Worked Problems on a Nanobody Against a Sorangium cellulosum Rhs Protein

The surface covered by the binder is a greasy strip with a charged rim. Neighbouring strands of the target present valine, leucine and histidine side chains, while the loops around them carry several acidic residues. The target is the type IV secretion protein Rhs from Sorangium cellulosum, and the chain used here may be only one of its domains. The binder is a nanobody, a single antibody domain that reaches its target mainly through three loops, CDR1, CDR2 and CDR3. Every structure and every effect on binding described here is computed by a prediction model, not measured at the bench.

Target sequence: MCRTRPSIDIHGVYRYDVELALDDPASLRGREIWKSRATLVFVVNGEETAVHGMVAELSQAQQLGRSGVSLHFALVPRVWDMTRAPARGTFLNRTVPDIIAQKLQAAGFVEGDDFVLHLSREHQPRERLVQHDRSDFDFIQELCRSAGLSLSFAHGDGRDVLVISDISDTERAQGSRGP
Starting binder sequence: QVQLVESGGGSVQAGGSLRLSCAASGNTSSIQAMGWFRQAPGKEREGVAALIIRFDLPYYADSVKGRFTVSLDNAKNTVYLQMNSLKPEDTALYYCAASTSKRLTKPNDPSQYNYWGQGTQVTVSA

Predicted complex (target, then binder):
């Protein structure tokens, strides 16, 4: 039995709270589930949709009145790991997209595979940008707001992909033209 | 290494529709993005629509949003441009372009595309 509840995390990323009832806990033997990659597949009106990410906030409980276990975790994007600790930095004469790419690459994300810059405008260098007492991801979100960049996720090739864009998406569920 | 062949151009009255096709051959697995550009006489080539193929991330010029749709048929390695509600201003030579760069950050910039088709004429009469 698998039960899921979608939400938006306090950091503004997707979050699926997942509960699994496992009749045989040995099915998890020897596997580290924490921070593992995972995929949820939804079937809506006969169409499959996949959400990829990583396992976070894992806990386990004995099922009441049964021999199995109840496994609880959140499925979140891999950038969630960049929300966990504050960091410091000063960036001089840099564009916002370049700072974002640098932060993601320093965290082990590969441009083109794990994140994409989808830009139609020229972005001007900022004289001085300071990260103080903010996580790397919160800083990226602040930079996106300041530069008119949207932050969203795409799913393909078995992975979640962070999309940073100044381009409106007129074919997606929004259906509107943005700034 | 990659060859692009456009088709589907022609003449149509204002308000009509056309569908352009761009068939890719050769090393098609290397293609990361495909775009449609157009050039009217006396004007510079401009980006019309593009698709980052791996993630189905489209781009549309403001002048065509809501009227044109870019799509991909993976089985045929073919990208389409569905053009609806055509206007005389859409009259131009339309080019298909492809990029093999994973870092295509400006889909409307022709310098970021390294393969080009021959072009197909679209003419919209009033």
């Amino acid at each position: 039995m698998c039960r899921t509840r979608p939400s938006i995390d306090i950091h503004g990323v997707y979050r699926y709270d997942v509960e699994l009832a496992l009749d045989d806990p040995a099915s998890l033997r020897g596997r580290e589930i924490w921070k593992s990659r995972a995929t949820l597949v939804f079937v809506v009106n006969g169409e499959e949709t996949a959400v990829h990410g990583m396992v976070a906030e894992l806990s386990q409980a004995q099922q009441l009145g049964r021999s199995g276990v109840s496994l609880h975790f959140a499925l979140v994007p891999r950038v969630w790991d960049m929300t966990r600790a504050p960091a410091r930095g000063t960036f001089l004469n840099r564009t916002v997209p370049d700072i974002i790419a640098q932060k993601l690459q320093a965290a082990g994300f590969v441009e083109g595979d794990d994140f994409v810059l989808h830009l139609s405008r020229e972005h001007q260098p900022r004289e001085r940008l300071v990260q103080h007492d903010r996580s790397d991801f919160d800083f990226i979100q602040e930079l996106c707001r300041s530069a008119g960049l949207s932050l969203s996720f795409a799913h393909g090739d078995g992975r979640d992909v962070l999309v940073i864009s100044d381009i409106s998406d007129t074919e997606r569920a929004q259906g509107s033209r943005g700034p | 290494q990659v060859q692009l062949v456009e088709s589907g151009g022609g003449s149509v009255q204002a308000g009509g529709s056309l569908r352009l096709s761009c068939a890719a051959s050769g090393n098609t697995s290397s293609i990361q993005a495909m775009g449609w550009f157009r050039q009217a006489p006396g004007k510079e080539r401009e980006g019309v629509a593009a698709l980052i193929i791996r993630f189905d991330l489209p781009y549309y010029a403001d002048s065509v949003k809501g009227r044109f749709t870019v799509s991909l048929d993976n089985a045929k390695n073919t990208v389409y441009l569905q053009m609806n509600s055509l206007k005389p201003e859409d009259t131009a030579l339309y080019y298909c372009a492809a990029s093999t760069s994973k870092r295509l950050t400006k889909p409307n910039d022709p310098s970021q595309y390294n393969y080009w088709g021959q072009g197909t004429q679209v003419t919209v009469s009033a």

Residues are numbered sequentially along each chain, not by an antibody scheme. In the starting model, CDR2 of the binder covers the strands: Ile52 rests on target His118, Phe55 on Val116 and Val161, Leu57 on Val163, and Tyr59 on Ile167 in a nearby loop. Binder Arg54 forms salt bridges with target Asp113 and Asp157. From CDR3, Lys102 pairs with Asp113, Arg103 with Glu111 and Lys106 with Glu122, while Thr105 lies against Leu117 and Pro107 against His118 and Ile167. Each mutant below changes the best design so far, which at first is this starting binder.

Problem. Position 59 is near the end of CDR2. What does the substitution Tyr59Arg do?

Solution. Tyr59Arg is predicted to bind more weakly, so the starting binder stays in place. Tyr59 lies against target Ile167. With Arg59 the model settles on no reliable placement, so no replacement contact can be read. A likely reason is that a charged side chain suits a nonpolar isoleucine less well than an aromatic ring does.

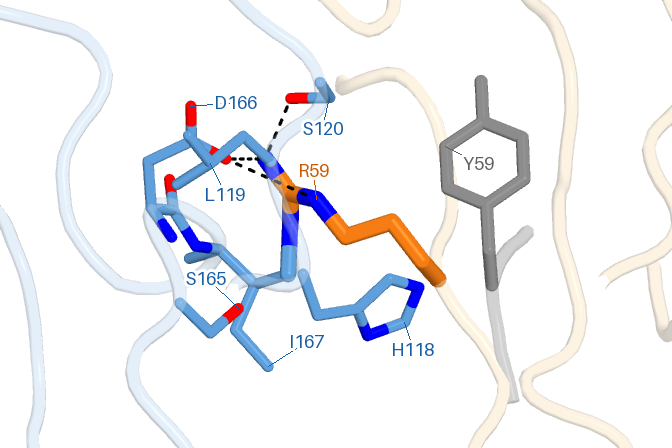
Close-up of Tyr59Arg, with the old side chain gray, the new one orange and target residues blue, including His118, Ser120 and Ile167. In every panel, a dashed line is a polar contact in that particular model; the discussion ignores those that don't recur across predictions.

Problem. Position 32 is in CDR1, where Gln32 has no steady contact with the target. What follows from Gln32Tyr?

Solution. The mutant is expected to enhance affinity, and Tyr32 is carried forward. The new side chain makes light contact with target Gly112 and Val116. Elsewhere, binder Phe55 now also meets Gly112 and Leu57 also meets His118, while Pro107 loses Ile167. Perhaps the larger aromatic side chain offers the target a surface that glutamine does not.

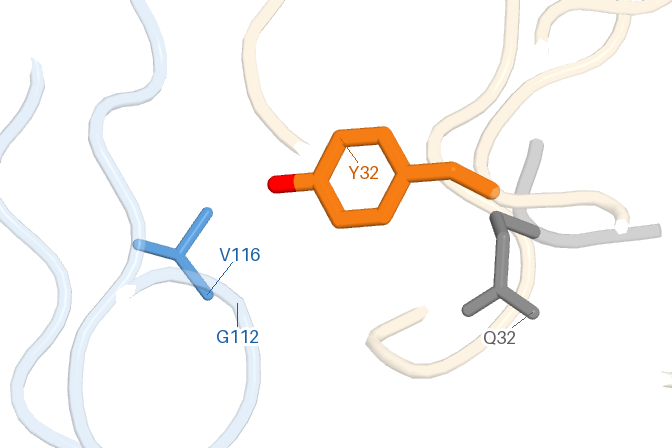
Close-up of Gln32Tyr, with target Gly112 and Val116 drawn.

Problem. The same CDR1 position now holds tyrosine. How does Tyr32Lys compare?

Solution. Tyr32Lys scores below the best design so far, which keeps Tyr32. Lysine has no lasting contact with the target, so the light touches on Gly112 and Val116 disappear, and binder Phe55 loses Gly112 as well. Acidic residues are not far away, yet the model shows no salt bridge from Lys32. The loss of aromatic surface probably matters more here than the added charge.

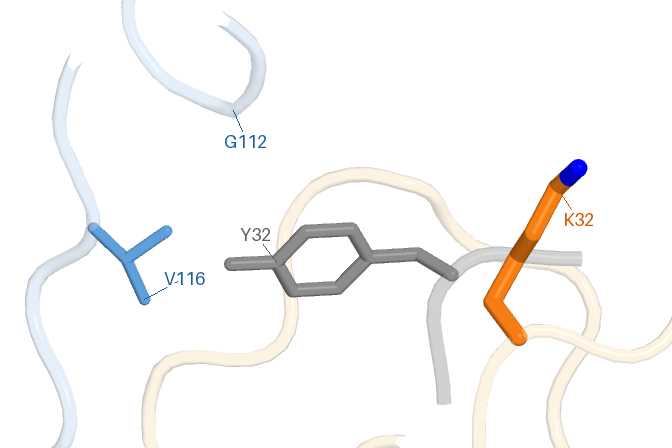
Close-up of Tyr32Lys, with target Gly112 and Val116 drawn.

Problem. Leu57 sits in the middle of the CDR2 contact surface. What happens with Leu57Thr?

Solution. This substitution is strongly disfavored by the calculation, and Leu57 is kept. Leucine lies against target His118 and Val163; for Thr57 the model gives no dependable position. Threonine is smaller and more polar, so it plausibly fills this nonpolar spot poorly.

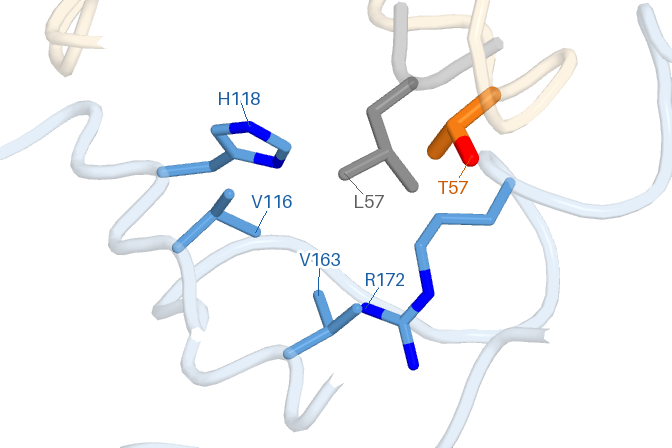
Close-up of Leu57Thr, with target Val116, His118, Val163 and Arg172 drawn.

Problem. Phe55 is also in CDR2, close to acidic residues of the target. Is Phe55Arg an improvement?

Solution. No: Phe55Arg is predicted to impair binding severely, and Phe55 remains. The phenylalanine covers target Gly112, Val116 and Val161, whereas the arginine cannot be placed with confidence. A charged group probably pays a high price for sitting among valines, even with Asp113 nearby.

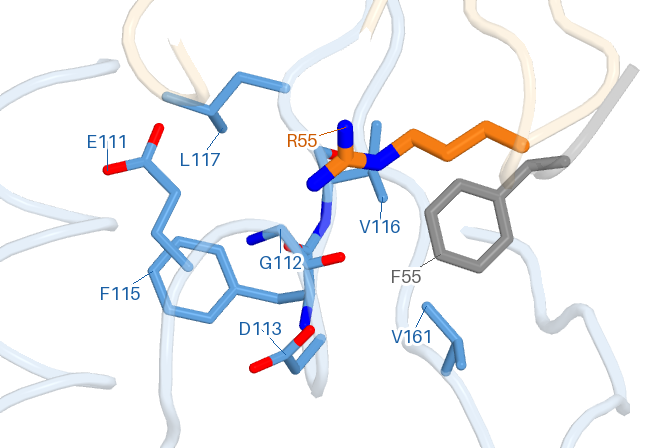
Close-up of Phe55Arg, the variant laid onto the earlier design's pose, with target residues including Gly112, Asp113, Val116 and Val161 drawn.

Problem. Position 57 can also take a long, charged side chain. What is the effect of Leu57Arg?

Solution. A large drop in predicted affinity follows, and the best design so far is unchanged. Leu57 again gives up its places on target His118 and Val163, and Arg57 has no trustworthy pose to take over. Arginine is long where threonine is short, so size alone does not account for both results; the polarity they share is the likelier cause.

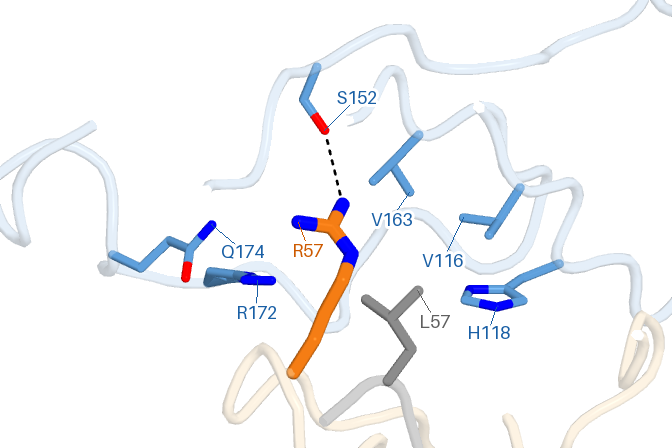
Close-up of Leu57Arg, with target residues including Val116, His118, Val163 and Arg172 drawn.

Problem. Leu104 is in CDR3. Does Leu104Lys change the prediction?

Solution. Hardly: Leu104Lys scores level with the best design so far, and Leu104 is retained. Leucine only grazes target Leu119. Lys104 appears busier, with a salt bridge to Asp98, a backbone hydrogen bond to Glu111 and packing against Leu117. Binder Pro107 also regains Ile167, and the Asn108 side chain contacts Ser120 and hydrogen-bonds to its backbone. Against this, Phe55 loses Gly112 and Leu57 loses His118. These losses may offset the gains, but the contacts alone do not settle it.

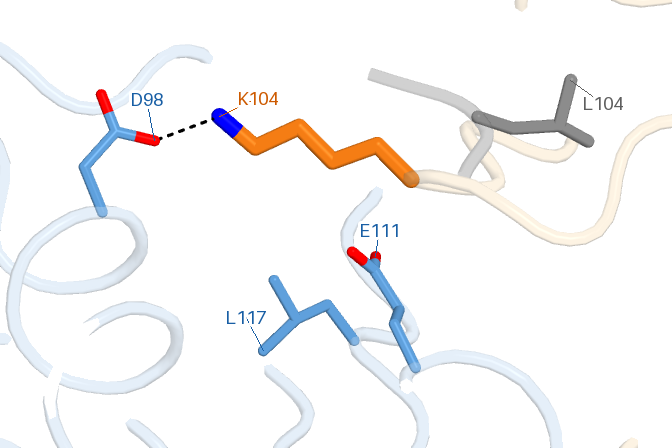
Close-up of Leu104Lys, with target Asp98, Glu111 and Leu117 drawn.

Problem. Tyrosine is phenylalanine with one added hydroxyl. What does Phe55Tyr do in CDR2?

Solution. Phe55Tyr scores far below the best design so far, so Phe55 stays. The original ring rests on target Gly112, Val116 and Val161, and the model offers no reliable pose for Tyr55. The ring itself is kept, so the added polar group is the probable culprit, in line with the result for arginine here.

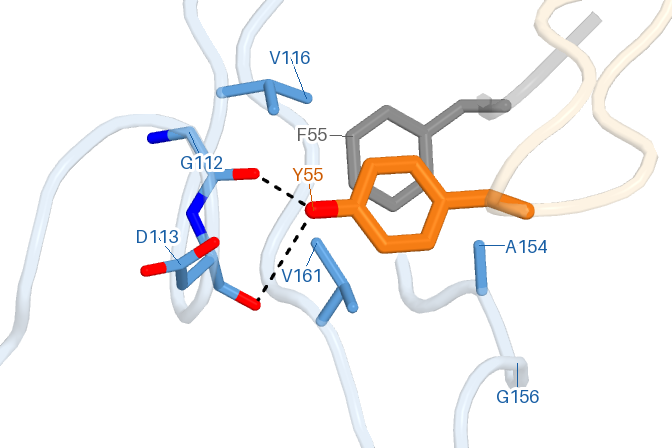
Close-up of Phe55Tyr, with target residues including Gly112, Asp113, Val116 and Val161 drawn.

Problem. Ile52 opens the CDR2 contact surface. What follows from Ile52Arg?

Solution. Ile52Arg is predicted to bind more tightly, and Arg52 joins the best design so far. Isoleucine packs against target His118. Arg52 instead packs against Val116, and its side chain hydrogen-bonds to His118 and to the backbone of Leu117. Binder Thr105 gains Leu117 and Lys106 gains Leu119, though Arg54 loses its hydrogen bond to the Gly112 backbone. The new polar contacts may explain the gain, since arginine can hydrogen-bond through its side chain and isoleucine cannot.

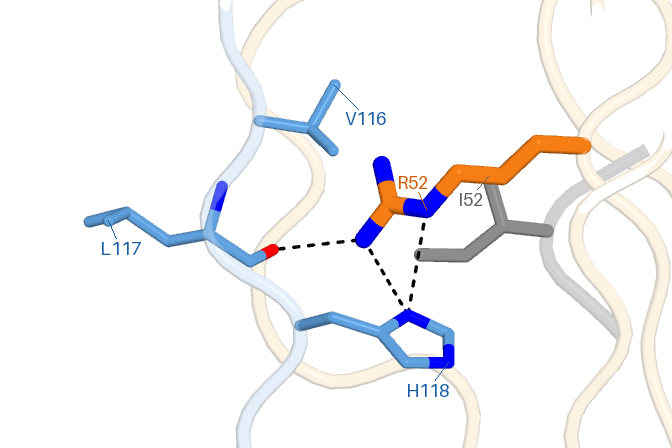
Close-up of Ile52Arg, with target Val116, Leu117 and His118 drawn.

Problem. Pro107 is in CDR3, facing the target. How does Pro107Met fare?

Solution. The calculation favors Pro107Met, and Met107 is carried forward. Proline touches target His118 and Ile167. Methionine keeps His118, gives up Ile167 and forms a backbone-to-backbone hydrogen bond with Leu119. Nearby, binder Tyr59 gains Ser120, and Asn108 packs on Ser120 while its side chain hydrogen-bonds to that residue's backbone. Methionine is nonpolar but less rigid than proline, which may let this stretch settle better.

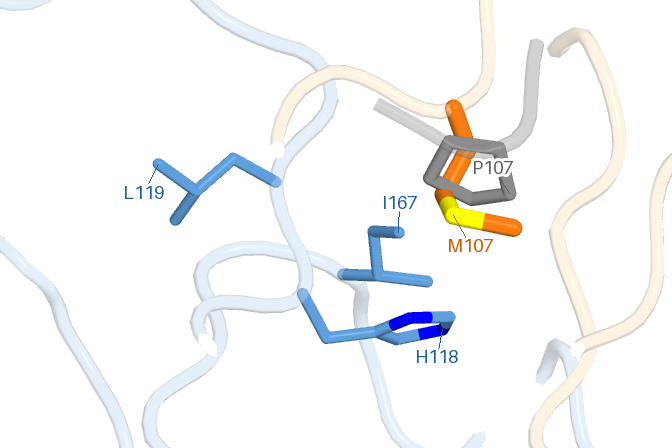
Close-up of Pro107Met, with target His118, Leu119 and Ile167 drawn.

Problem. Arg103 of CDR3 lies beside an acidic target residue. What if its charge is removed by Arg103Met?

Solution. Arg103Met leaves predicted affinity about where it was, and Arg103 is kept. Both side chains pack against target Glu111, and the best design so far no longer shows the salt bridge that Arg103 made there at the start. Binder Met107 gains Ile167 while Pro58 loses Arg172. With no salt bridge left to break, the charge seems to count for little.

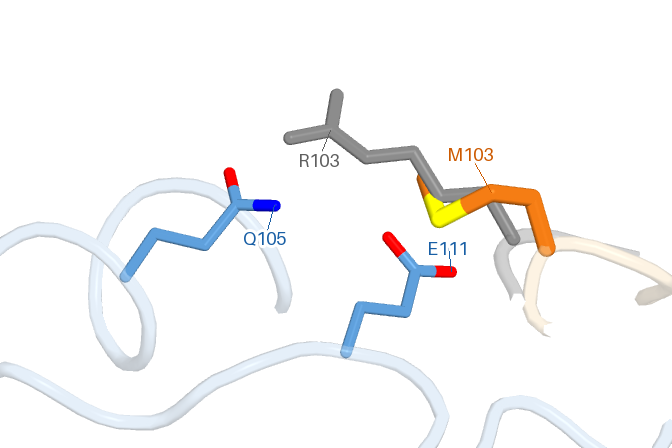
Close-up of Arg103Met, with target Gln105 and Glu111 drawn.

Problem. Asp56 is a charged residue of CDR2. What does Asp56Leu bring?

Solution. It brings no clear change in the prediction, and Asp56 stays. Aspartate brushes target Gln174, and leucine brushes Gly175 instead. Binder Arg52 loses its packing on Val116, with no visible cost in the ranking. A side chain with so little contact probably has little influence.

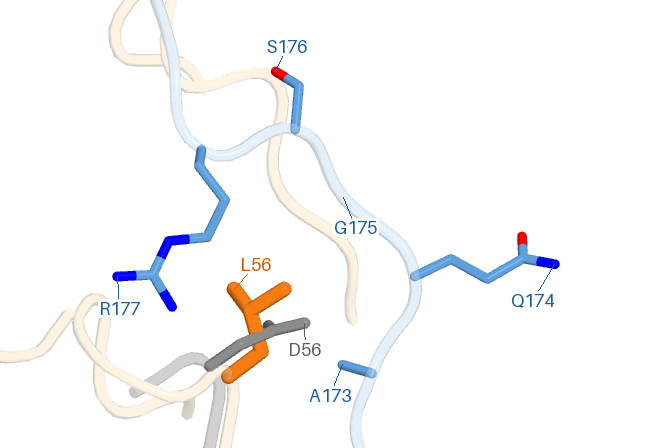
Close-up of Asp56Leu, with target residues including Ala173, Gln174 and Gly175 drawn.

Problem. Position 59 of CDR2 returns, this time losing only a hydroxyl. What is the result of Tyr59Phe?

Solution. Tyr59Phe is predicted to bind about as well as the best design so far, which keeps Tyr59. Both residues pack against target Ser120 and Ile167. The aromatic ring appears to do the work, with the hydroxyl adding little.

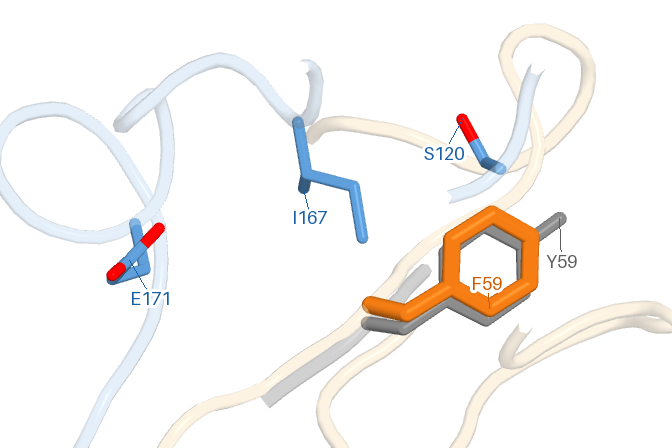
Close-up of Tyr59Phe, with target Ser120, Ile167 and Glu171 drawn.

Problem. Arg52 in CDR2 can be turned back to isoleucine. Now that Met107 is present, what does Arg52Ile do?

Solution. Arg52Ile ranks on a par with the best design so far, and Arg52 is retained. Ile52 packs on target His118 but lacks arginine's hydrogen bonds to His118 and the Leu117 backbone. Binder Thr105 also loses Leu117 and its backbone hydrogen bond with Leu119, while Tyr32, Phe55 and Lys102 all gain Gly112. Those gains may compensate. The advantage of arginine seen earlier therefore seems to depend on the rest of the design.

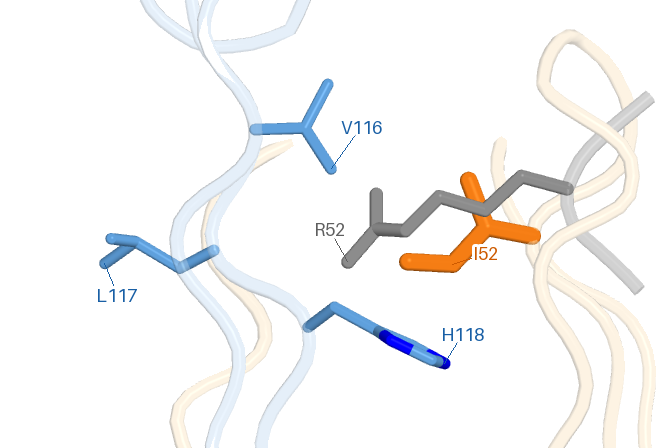
Close-up of Arg52Ile, with target Val116, Leu117 and His118 drawn.

Problem. Position 56 can also take a small, uncharged polar residue. Does Asp56Thr matter?

Solution. The calculation sees no real difference, and Asp56 is kept. The faint touch on target Gln174 vanishes, and Thr56 has no steady partner. As with leucine, the position seems too lightly engaged to matter much.

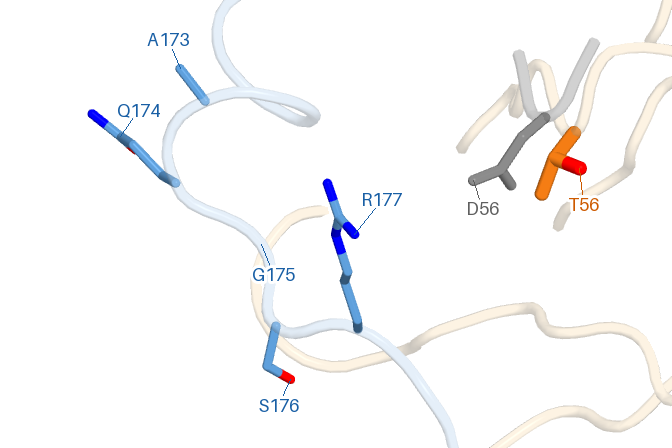
Close-up of Asp56Thr, with target residues including Ala173, Gln174 and Gly175 drawn.

Problem. Thr105 of CDR3 lies along a target strand. What is the effect of Thr105Asn?

Solution. Thr105Asn neither improves nor impairs predicted binding noticeably, so Thr105 remains. Either residue packs on target Leu117 and shares a backbone-to-backbone hydrogen bond with Leu119. Binder Pro58 loses Arg172, apparently without consequence. Because that hydrogen bond involves the backbone, it can survive a change of side chain.

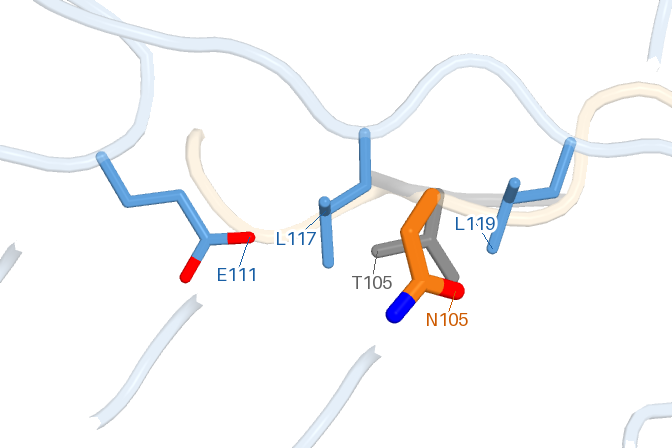
Close-up of Thr105Asn, with target Glu111, Leu117 and Leu119 drawn.

The overall best design carries Gln32Tyr, Ile52Arg and Pro107Met, and it scores far above the starting binder.

Best binder sequence: QVQLVESGGGSVQAGGSLRLSCAASGNTSSIYAMGWFRQAPGKEREGVAALRIRFDLPYYADSVKGRFTVSLDNAKNTVYLQMNSLKPEDTALYYCAASTSKRLTKMNDPSQYNYWGQGTQVTVSA

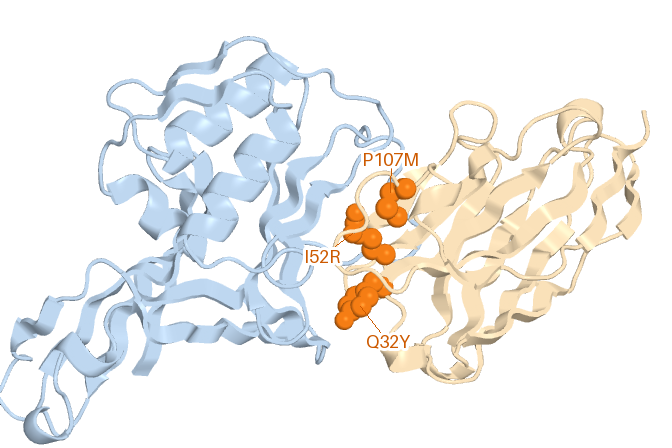
The whole final complex, with the target pale blue, the binder pale orange and the side chains that differ from the start shown as orange spheres.

What does this target want from a binder? The predictions favor a nonpolar centre in CDR2. Position 55 calls for phenylalanine against target Val116 and Val161, and even tyrosine is heavily penalized. Position 57 calls for leucine against His118 and Val163; threonine and arginine both fare very badly. Position 59 wants an aromatic ring near Ile167, either tyrosine or phenylalanine, rather than arginine. In CDR1, tyrosine at position 32 is preferred to glutamine or lysine.

Other lessons are less firm. Methionine at 107 outranks proline in the single comparison made. Arginine at 52 helps in one setting but only equals isoleucine in a later one. Positions 56, 103, 104 and 105 tolerate the substitutions tried, so they offer freedom more than affinity. Around the rim, binder Arg54, Lys102 and Lys106 form salt bridges with target Asp113, Asp157 and Glu122. Keeping positive charge there is sensible, though no mutant tests it. Above all, the predictions advise against putting charged or polar groups at 55 and 57, even with acidic residues close by.